# What makes a better minibinder for phage antitermination protein Q?

The landmark of this site is a tyrosine on a target helix, with an arginine close by and a lysine-rich loop further along. The target is phage antitermination protein Q (the sequence may be just one domain of it), and the binder is a 65-residue minibinder. Nothing here was measured in a lab: the structures are computed, and each effect is called from how well a structure prediction model rates the interface.

Target sequence: MNMAADKKHFSVAINWAEKPIEWHLEQYGSWLLLDDHYIGCLGASSVLGHLIDTANGVVVDKRERVAPLCKINDSHADAVSDMLENIIKSENLKVRKWLRIVVMFYVEFKTEQTIAKKLGISEYAVTRDKMLGLVRLATKYKFKSRIIGA

Starting binder: GAEEAARNYREAFDNAKEAIEEALDEGDRDWVENLLAMLRQVVRMSGSEELAERKIEVEEEVRAR

Folding the sequences together gives this model.
């Protein structure tokens, strides 16, 4: 990769179209657990790193939901990371809040109850905003989503 | 509160509607149907009569195009 002209390759991933957005996000979360040291690298200079609570979330805090067995490689994980960075940079603050909830649930494996407590909102609002974030991701990047049974 | 929730549902609806119109312009009918399914879910969860009426208009536009 040319360092002076780094590209975001968010559309290149194994099984991108075959799997729903939720699967990709959970796989990325599982991939991060295998490489705990890379969480610090994510947070240094990226918008995505600021969205992920790396100090309190994925590695150190109790994982409340069970992470799936990681089936993706580094190239796939990079594609998910690039997609998340792209949408976070391009969306308004309201959508960023929805995306934070999506990340807390699927990448950090928190429960909706914990997310609600941490953000000071109802569990219903967490469920709603998570769905809205998934809709935005799926519409922008042409993913299937489990919210429609796909 | 309730007004904030309504604004959030309206924004998600608008995002889906814009994606539908782009997909229609590209002629991607299969993708339009997936987007409609998502839009219907936003409306269902919102419980909004306003969004339900707007959904019917979007469905008619898709049918006409």
């Amino acid at each position: 990769m040319n360092m002076a002209a780094d590209k975001k390759h968010f559309s290149v991933a194994i099984n991108w179209a075959e799997k729903p957005i939720e699967w990709h996000l959970e796989q990325y979360g599982s991939w991060l657990l295998l490489d705990d040291h890379y969480i610090g690298c994510l947070g240094a200079s990226s918008v995505l790193g600021h969205l992920i609570d790396t100090a309190n979330g994925v590695v150190v805090d109790k994982r409340e939901r069970v992470a799936p067995l990681c089936k993706i490689n580094d190239s796939h994980a990079d594609a998910v990371s690039d997609m998340l960075e792209n949408i976070i940079k391009s969306e308004n603050l309201k959508v960023r809040k929805w995306l934070r909830i999506v990340v807390m649930f699927y990448v950090e494996f928190k429960t909706e109850q914990t997310i609600a407590k941490k953000l000071g909102i109802s569990e219903y609002a967490v469920t709603r905003d998570k769905m809205l974030g998934l809709v935005r991701l799926a519409t922008k990047y042409k993913f299937k989503s489990r919210i429609i049974g796909a | 509160g309730a007004e904030e929730a309504a604004r959030n549902y309206r924004e998600a609806f608008d995002n889906a509607k814009e994606a539908i119109e782009e997909a229609l312009d590209e002629g991607d009918r299969d993708w339009v149907e997936n987007l409609l399914a998502m839009l219907r879910q936003v409306v269902r969860m919102s419980g909004s009569e306003e969004l339900a009426e707007r959904k019917i208009e979007v469905e008619e536009e898709v049918r006409a195009r």

The tyrosine is the target's Tyr124. In the starting model, the side chain of the binder's Tyr9 hydrogen-bonds to it, and so does the backbone of the binder's Met45, whose side chain also lies against the target's Tyr124, Thr127, Arg128 and Met131. Further along, the binder's Trp31 covers the target's Lys142 and Phe143, while the binder's Glu11 pairs with the target's Lys94. Each mutant below is compared with the running best, which at first is this design.

## Glycine in place of Arg7

This mutant, with glycine in place of Arg7 on the binder's first helix, is predicted to diminish binding, so the starting design remains the running best. Arg7 has no lasting contact with the target, and the model can't place the mutant reliably enough to read new ones. The likelier problem is inside the binder: glycine is flexible and tends to loosen a helix.

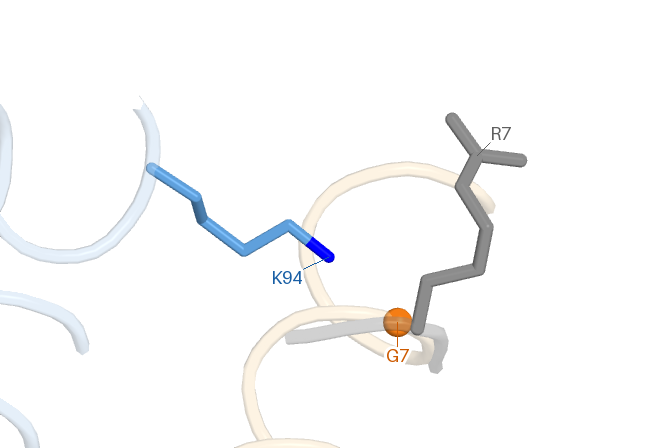
Glycine (orange) in place of the binder's Arg7 (gray), laid onto the earlier pose, with the target's Lys94 in blue. Throughout, dashed lines are the polar contacts of just the one model drawn; the text goes by what most predictions agree on, which may be fewer bonds.

## Asparagine in place of Ala12, histidine in place of Leu35

Putting asparagine in place of Ala12 and histidine in place of Leu35 is predicted to destabilize the complex, and the mutant is dropped. Before the edits, each residue only grazes the target, Ala12 at Leu132 and Leu35 at Thr139. Afterwards the placement is too uncertain to interpret. Both edits swap a nonpolar side chain for a polar one, which may suit these largely buried helix faces poorly, but the pair can't be separated.

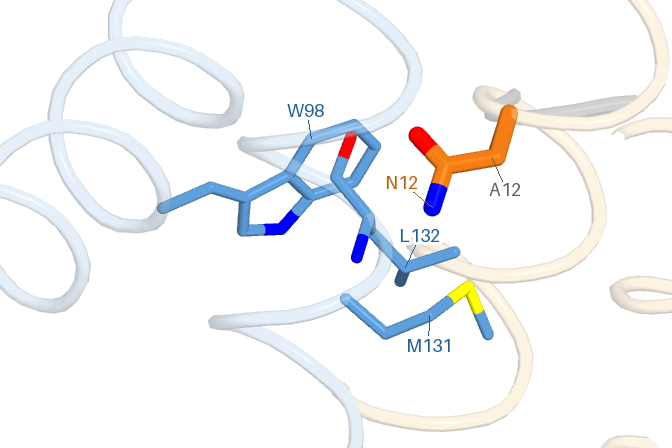
Asparagine in place of the binder's Ala12, laid onto the earlier pose, near the target's Trp98, Met131 and Leu132.

## Threonine in place of Arg29, serine in place of Asn34

With threonine in place of Arg29 and serine in place of Asn34, both on the binder's second helix, predicted affinity rises by a large margin. This mutant becomes the running best. The edited residues themselves explain little: neither Arg29 nor Thr29 holds the target, and Ser34 gives up Asn34's faint touch on the target's Ile148. Elsewhere, the binder's Ala5 now meets the target's Arg128, Met38 reaches the target's Val135 but leaves Ile148, and the salt bridge to the target's Lys142 passes from the binder's Glu26 to its Glu22. Which edit matters more is unknown.

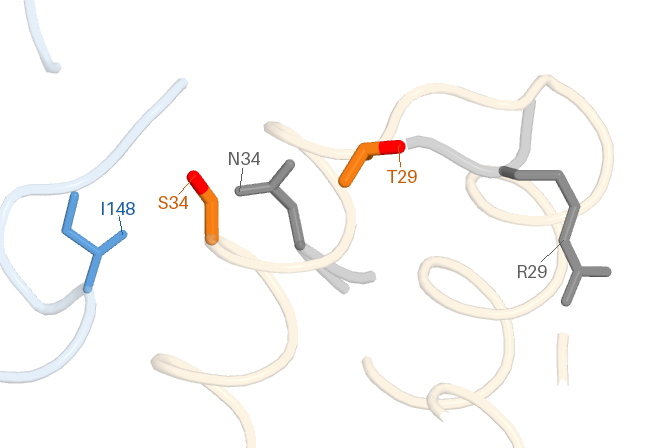
Serine in place of Asn34 and threonine in place of Arg29 on the binder, with the target's Ile148.

## Phenylalanine in place of Tyr9, glutamine in place of Met38

This mutant carries phenylalanine in place of Tyr9 and glutamine in place of Met38, and it ranks far lower than the running best, which is kept. Tyr9 had its hydrogen bond to the target's Tyr124 and lay against Arg128 and Met131; Met38 sat among the target's Val135, Ala138 and Ile147. No trustworthy pose replaces these. Phenylalanine lacks the hydroxyl needed for that hydrogen bond, and glutamine puts a polar group in a greasy pocket, so either edit could plausibly hurt.

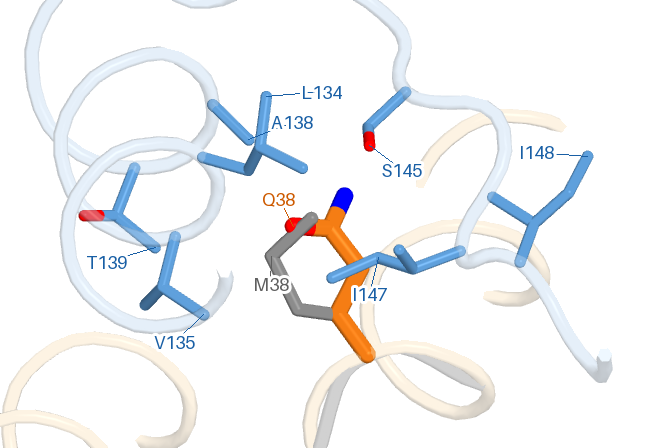
Glutamine in place of the binder's Met38, laid onto the earlier pose, among target residues including Val135, Ala138 and Ile147.

## Phenylalanine in place of Ala37 and of Gln41

Two phenylalanines, in place of Ala37 and Gln41, are predicted to destabilize the complex severely. The running best is unchanged. In it, the binder's small Ala37 nestles against the target's Ile148, and Gln41 lightly meets Met131 and Ile147. The mutant has no dependable pose. Two large rings probably ask for more room than this close helix-to-tail packing offers, though the blame can't be divided.

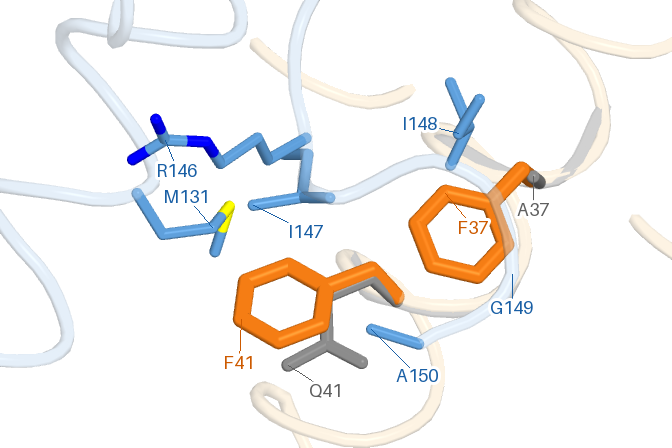
Phenylalanine in place of the binder's Gln41 and Ala37, laid onto the earlier pose, by target residues including Met131, Ile147 and Ile148.

## Aspartate in place of Asn15, valine in place of Met38

Aspartate in place of Asn15 together with valine in place of Met38 makes predicted affinity fall sharply, so neither edit is carried forward. The binder also docks differently. Asn15 had rested on the target's Thr139; Asp15 instead forms a salt bridge with the target's Arg128. Val38 touches Leu132 and Val135, having lost Met38's contacts with Ala138 and Ile147. The new charge attraction may favor the other placement, but it evidently doesn't pay for it in the prediction.

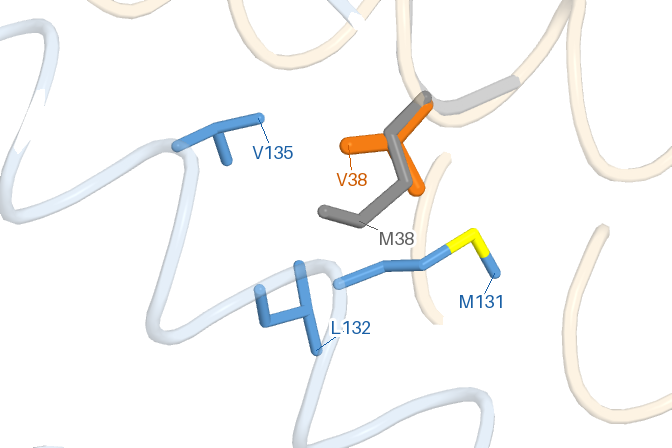
Valine in place of the binder's Met38, with the old binder laid onto the new pose, near the target's Met131, Leu132 and Val135.

## Alanine in place of Trp31, glutamate in place of Ser34

Here alanine in place of Trp31 and glutamate in place of Ser34 are predicted to diminish binding greatly, and the running best holds. Trp31 had been covering the target's Ala138, Lys142, Phe143 and Lys144, while Ser34 had no lasting contact. The mutant's pose is unreliable. Alanine is far too small to replace that aromatic surface, which probably accounts for much of the loss, though Glu34 isn't cleared.

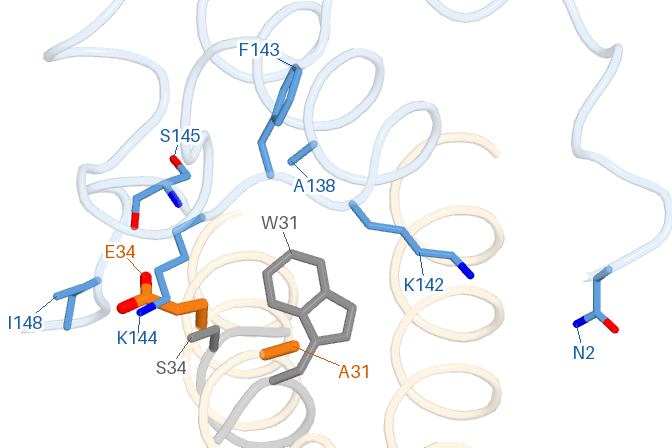
Alanine in place of Trp31 and glutamate in place of Ser34 on the binder, around target residues including Ala138, Lys142, Phe143 and Lys144.

## Tyrosine in place of Asn8, arginine in place of Glu11

Tyrosine in place of Asn8 and arginine in place of Glu11 give a mutant that ranks far lower, and it is set aside. Before, Asn8 hydrogen-bonded to the target's Lys94 and rested on Trp98, with Glu11 in a salt bridge to the same lysine. In the mutant the binder sits elsewhere: Tyr8 lies on the target's Met131, Ile147 and Ile148, and Arg11 on Met131. Arginine would repel Lys94 where glutamate attracted it, a likely reason for abandoning the old placement.

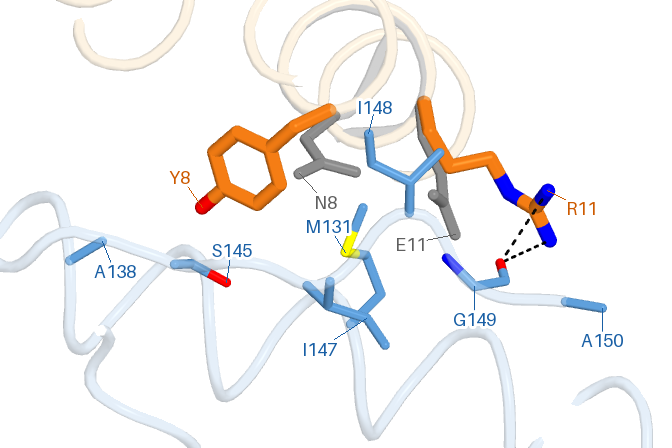
Tyrosine in place of Asn8 and arginine in place of Glu11, with the old binder laid onto the new pose, near target residues including Met131, Ile147 and Ile148.

## Glutamine in place of Met45

Glutamine in place of Met45, a lone edit, is predicted to destabilize the complex strongly. The running best stands. Met45 lies across the target's Tyr124, Thr127, Arg128 and Met131, and its backbone hydrogen-bonds to Tyr124. The mutant has no reliable pose to compare. Since the side chain is all that changed, the likely cost is replacing a hydrophobic group with a polar one.

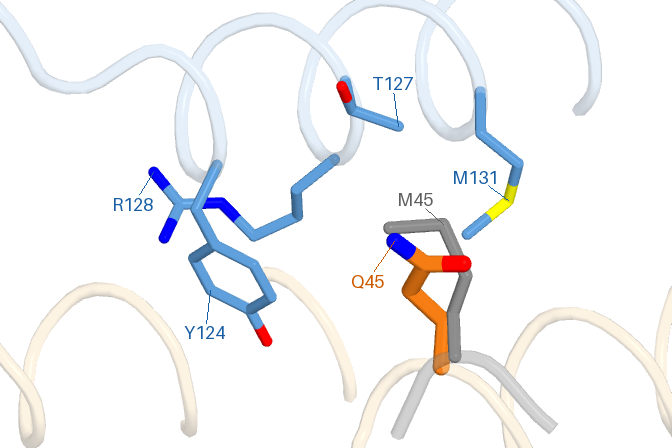
Glutamine in place of the binder's Met45, with the target's Tyr124, Thr127, Arg128 and Met131.

## Isoleucine in place of Ser34, histidine in place of Ala37

When isoleucine takes the place of Ser34 and histidine that of Ala37, predicted affinity falls a long way, and the mutant goes no further. Ser34 had no lasting contact to lose, while Ala37 sat on the target's Ile148. The new pose can't be trusted. Both side chains are bulkier than the ones they replace, so crowding is a fair guess, from either or both.

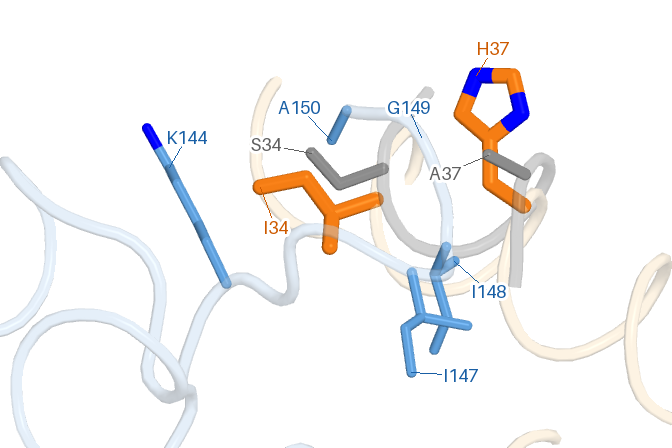
Isoleucine in place of Ser34 and histidine in place of Ala37 on the binder, by target residues including Lys144, Ile147 and Ile148.

## Lysine in place of Ser34, glycine in place of Ala37

Lysine in place of Ser34 and glycine in place of Ala37 are together predicted to weaken binding greatly, leaving the running best as before. The binder moves somewhat on the target. Lys34 now lies along the target's Lys144, and Gly37 keeps only a faint touch on Ile148 and Gly149. Two lysines side by side repel each other, which may contribute, as may the lost methyl group of Ala37.

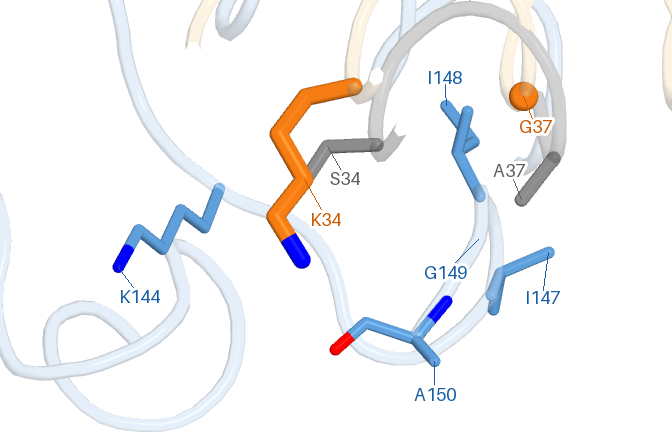
Lysine in place of Ser34 and glycine in place of Ala37 on the binder, by target residues including Lys144, Ile148 and Gly149.

## Glutamate in place of Trp31

On its own, glutamate in place of Trp31 is predicted to diminish binding severely, so Trp31 stays in the running best. Glu31 only brushes the target's Lys142 and Lys144 and loses Ala138 and Phe143, even as the binder's Glu26 regains a salt bridge with Lys142. Opposite charges near those lysines look attractive on paper, but they apparently don't make up for the lost aromatic packing.

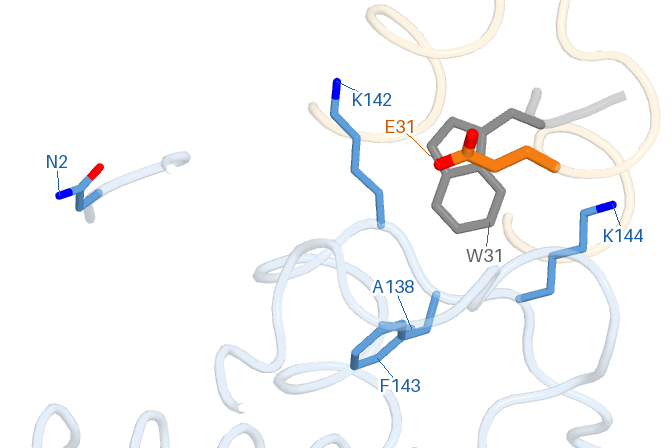
Glutamate in place of the binder's Trp31, with target residues including Ala138, Lys142, Phe143 and Lys144.

## Tyrosine in place of Trp31, isoleucine in place of Met38

Tyrosine in place of Trp31 plus isoleucine in place of Met38 is predicted to boost binding by a wide margin, and this mutant is the new running best. The side chain of Tyr31 hydrogen-bonds to the backbone of the target's Ala138 and still covers Lys142, though it gives up Phe143 and Lys144. Ile38 keeps the target's Val135 and Ile147 but not Ala138. Tyrosine can offer both a ring and a polar hydroxyl, a plausible advantage, yet this mutant alone can't assign the credit.

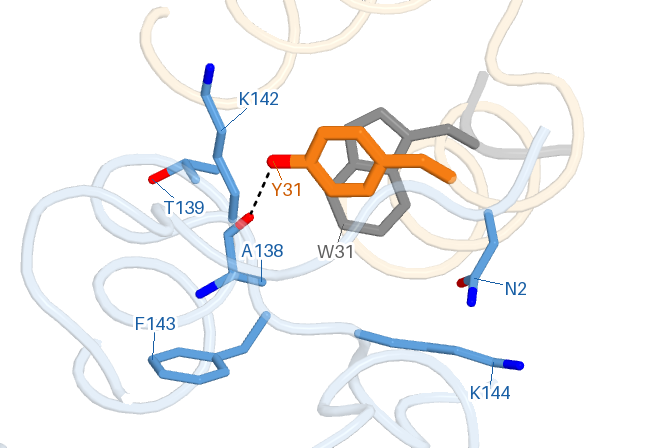
Tyrosine in place of the binder's Trp31, with target residues including Ala138, Lys142 and Phe143.

## Aspartate in place of Glu11, asparagine in place of Asp28

Aspartate in place of Glu11 and asparagine in place of Asp28 leave predicted affinity about level, and the edits aren't adopted. Asp11 merely skims the target's Lys94, where Glu11 had a salt bridge; aspartate's shorter side chain is the probable reason. Asn28 loses a slight touch on the target's Met1, and the binder's Ala5 leaves Arg128. In return, the binder's Asn8 rests on Lys94, Glu26 pairs with Lys142, and Tyr31 meets Phe143. Gains and losses may simply offset.

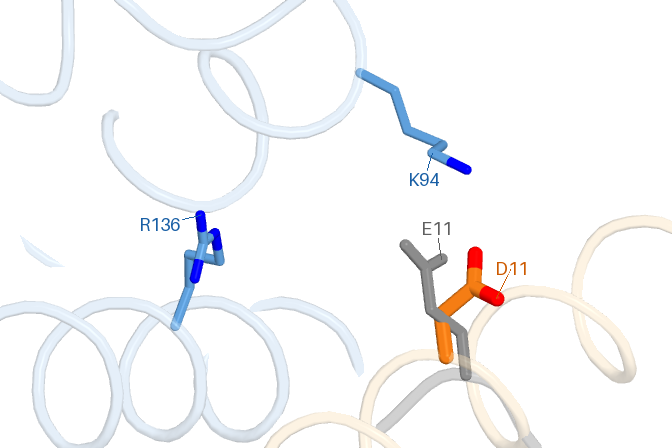
Aspartate in place of the binder's Glu11, with the target's Lys94 and Arg136.

## Glutamate in place of Ala5

Glutamate in place of Ala5 is predicted to neither help nor harm noticeably, so the running best keeps its alanine. Ala5 simply rests on the target's Arg128. Glu5 stays there and adds a salt bridge with that arginine and a hydrogen bond to Tyr124. Those contacts suggest a gain, and they don't explain why none is predicted.

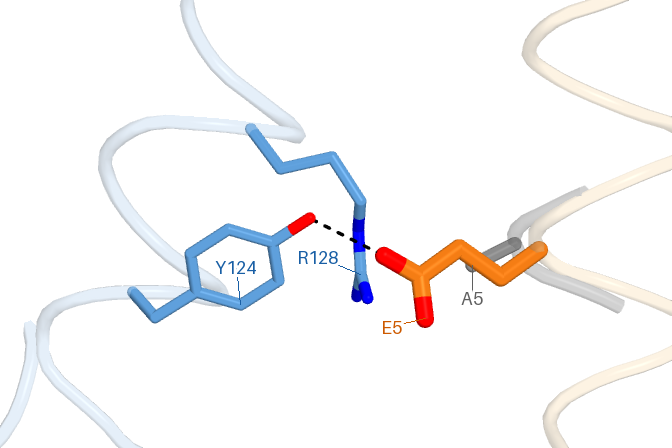
Glutamate in place of the binder's Ala5, with the target's Tyr124 and Arg128.

## Methionine in place of Ile38

Methionine in place of Ile38 ranks plainly higher and becomes the running best. Met38 keeps the target's Val135 and Ile147 and adds Ala138 and Ser145. Elsewhere, the binder's Glu26 gains a salt bridge with Lys142, and Ser34 settles on Lys144. Methionine's longer, unbranched side chain probably covers this patch better.

This also settles an earlier question. The new design differs from the one that had Trp31 and Met38 only by Tyr31, and it ranks higher, so tyrosine is predicted to help by itself.

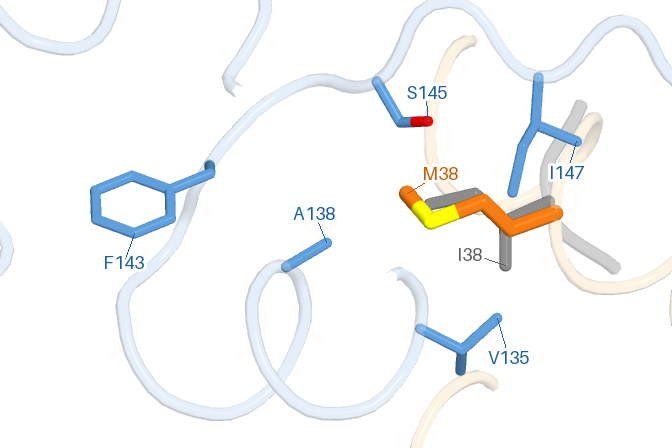
Methionine in place of the binder's Ile38, among target residues including Val135, Ala138, Ser145 and Ile147.

## Phenylalanine in place of Met38

Phenylalanine in place of Met38 is predicted to destabilize the complex markedly, and methionine is retained. Phe38 holds every target contact Met38 had and adds Leu134, while the binder's Ala5 loses Arg128. That contact list doesn't account for so large a drop; strain from fitting a rigid ring is possible, but it is only a guess.

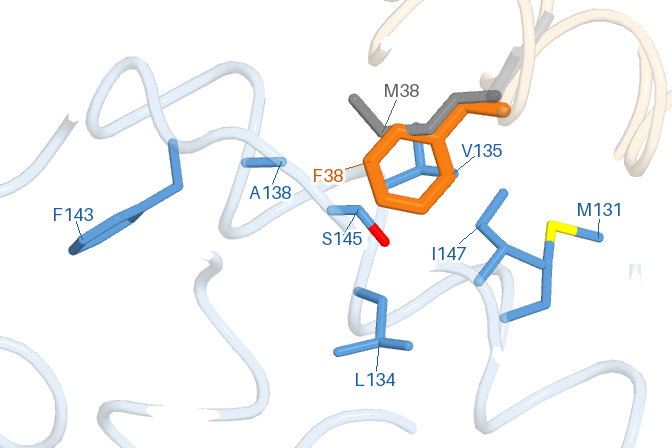
Phenylalanine in place of the binder's Met38, among target residues including Leu134, Val135, Ala138 and Ile147.

## The best design overall

The best-ranked design is the one with Thr29, Tyr31, Ser34 and Met38. It is predicted to bind far better than the start, from which it differs at just three positions: 29, 31 and 34.

Best binder: GAEEAARNYREAFDNAKEAIEEALDEGDTDYVESLLAMLRQVVRMSGSEELAERKIEVEEEVRAR

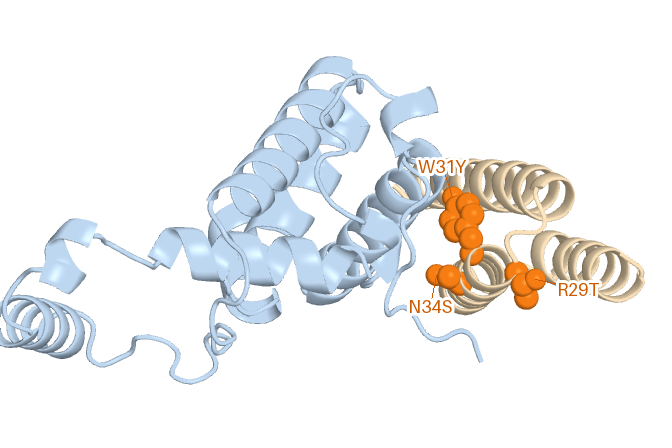
The whole final complex, target pale blue and binder pale orange, with the side chains that differ from the start as orange spheres.

## What this target wants from a binder

The predictions favor hydrophobic side chains along the target helix from Tyr124 to Ala138. Methionine at binder position 45 is the clearest case, since glutamine alone ruins the prediction. Position 38 also wants methionine: isoleucine ranks lower and phenylalanine much lower in single edits, while glutamine and valine failed only alongside other changes.

At position 31, facing Ala138 and the Lys142 to Lys144 loop, the predictions favor an aromatic side chain, with tyrosine ahead of tryptophan. Avoid glutamate there; alanine looks poor too, though it was tried only in a pair. Keep position 37 a small alanine against Ile148, since phenylalanine, histidine and glycine all did badly, each with a second edit present. Serine at 34 sits in the best design, but its own share is unproven.

Tyrosine at position 9 is worth keeping for its hydrogen bond to Tyr124, although its loss was never tested alone. Acidic residues suit the target's lysines: Glu11 faces Lys94, and Glu22 and Glu26 face Lys142. Reversing the charge at 11 coincided with a lost pose, again in a pair. Extra charge isn't automatically useful, as glutamate at position 5 shows. Finally, be wary of glycine at position 7: a residue can matter to the prediction without touching the target.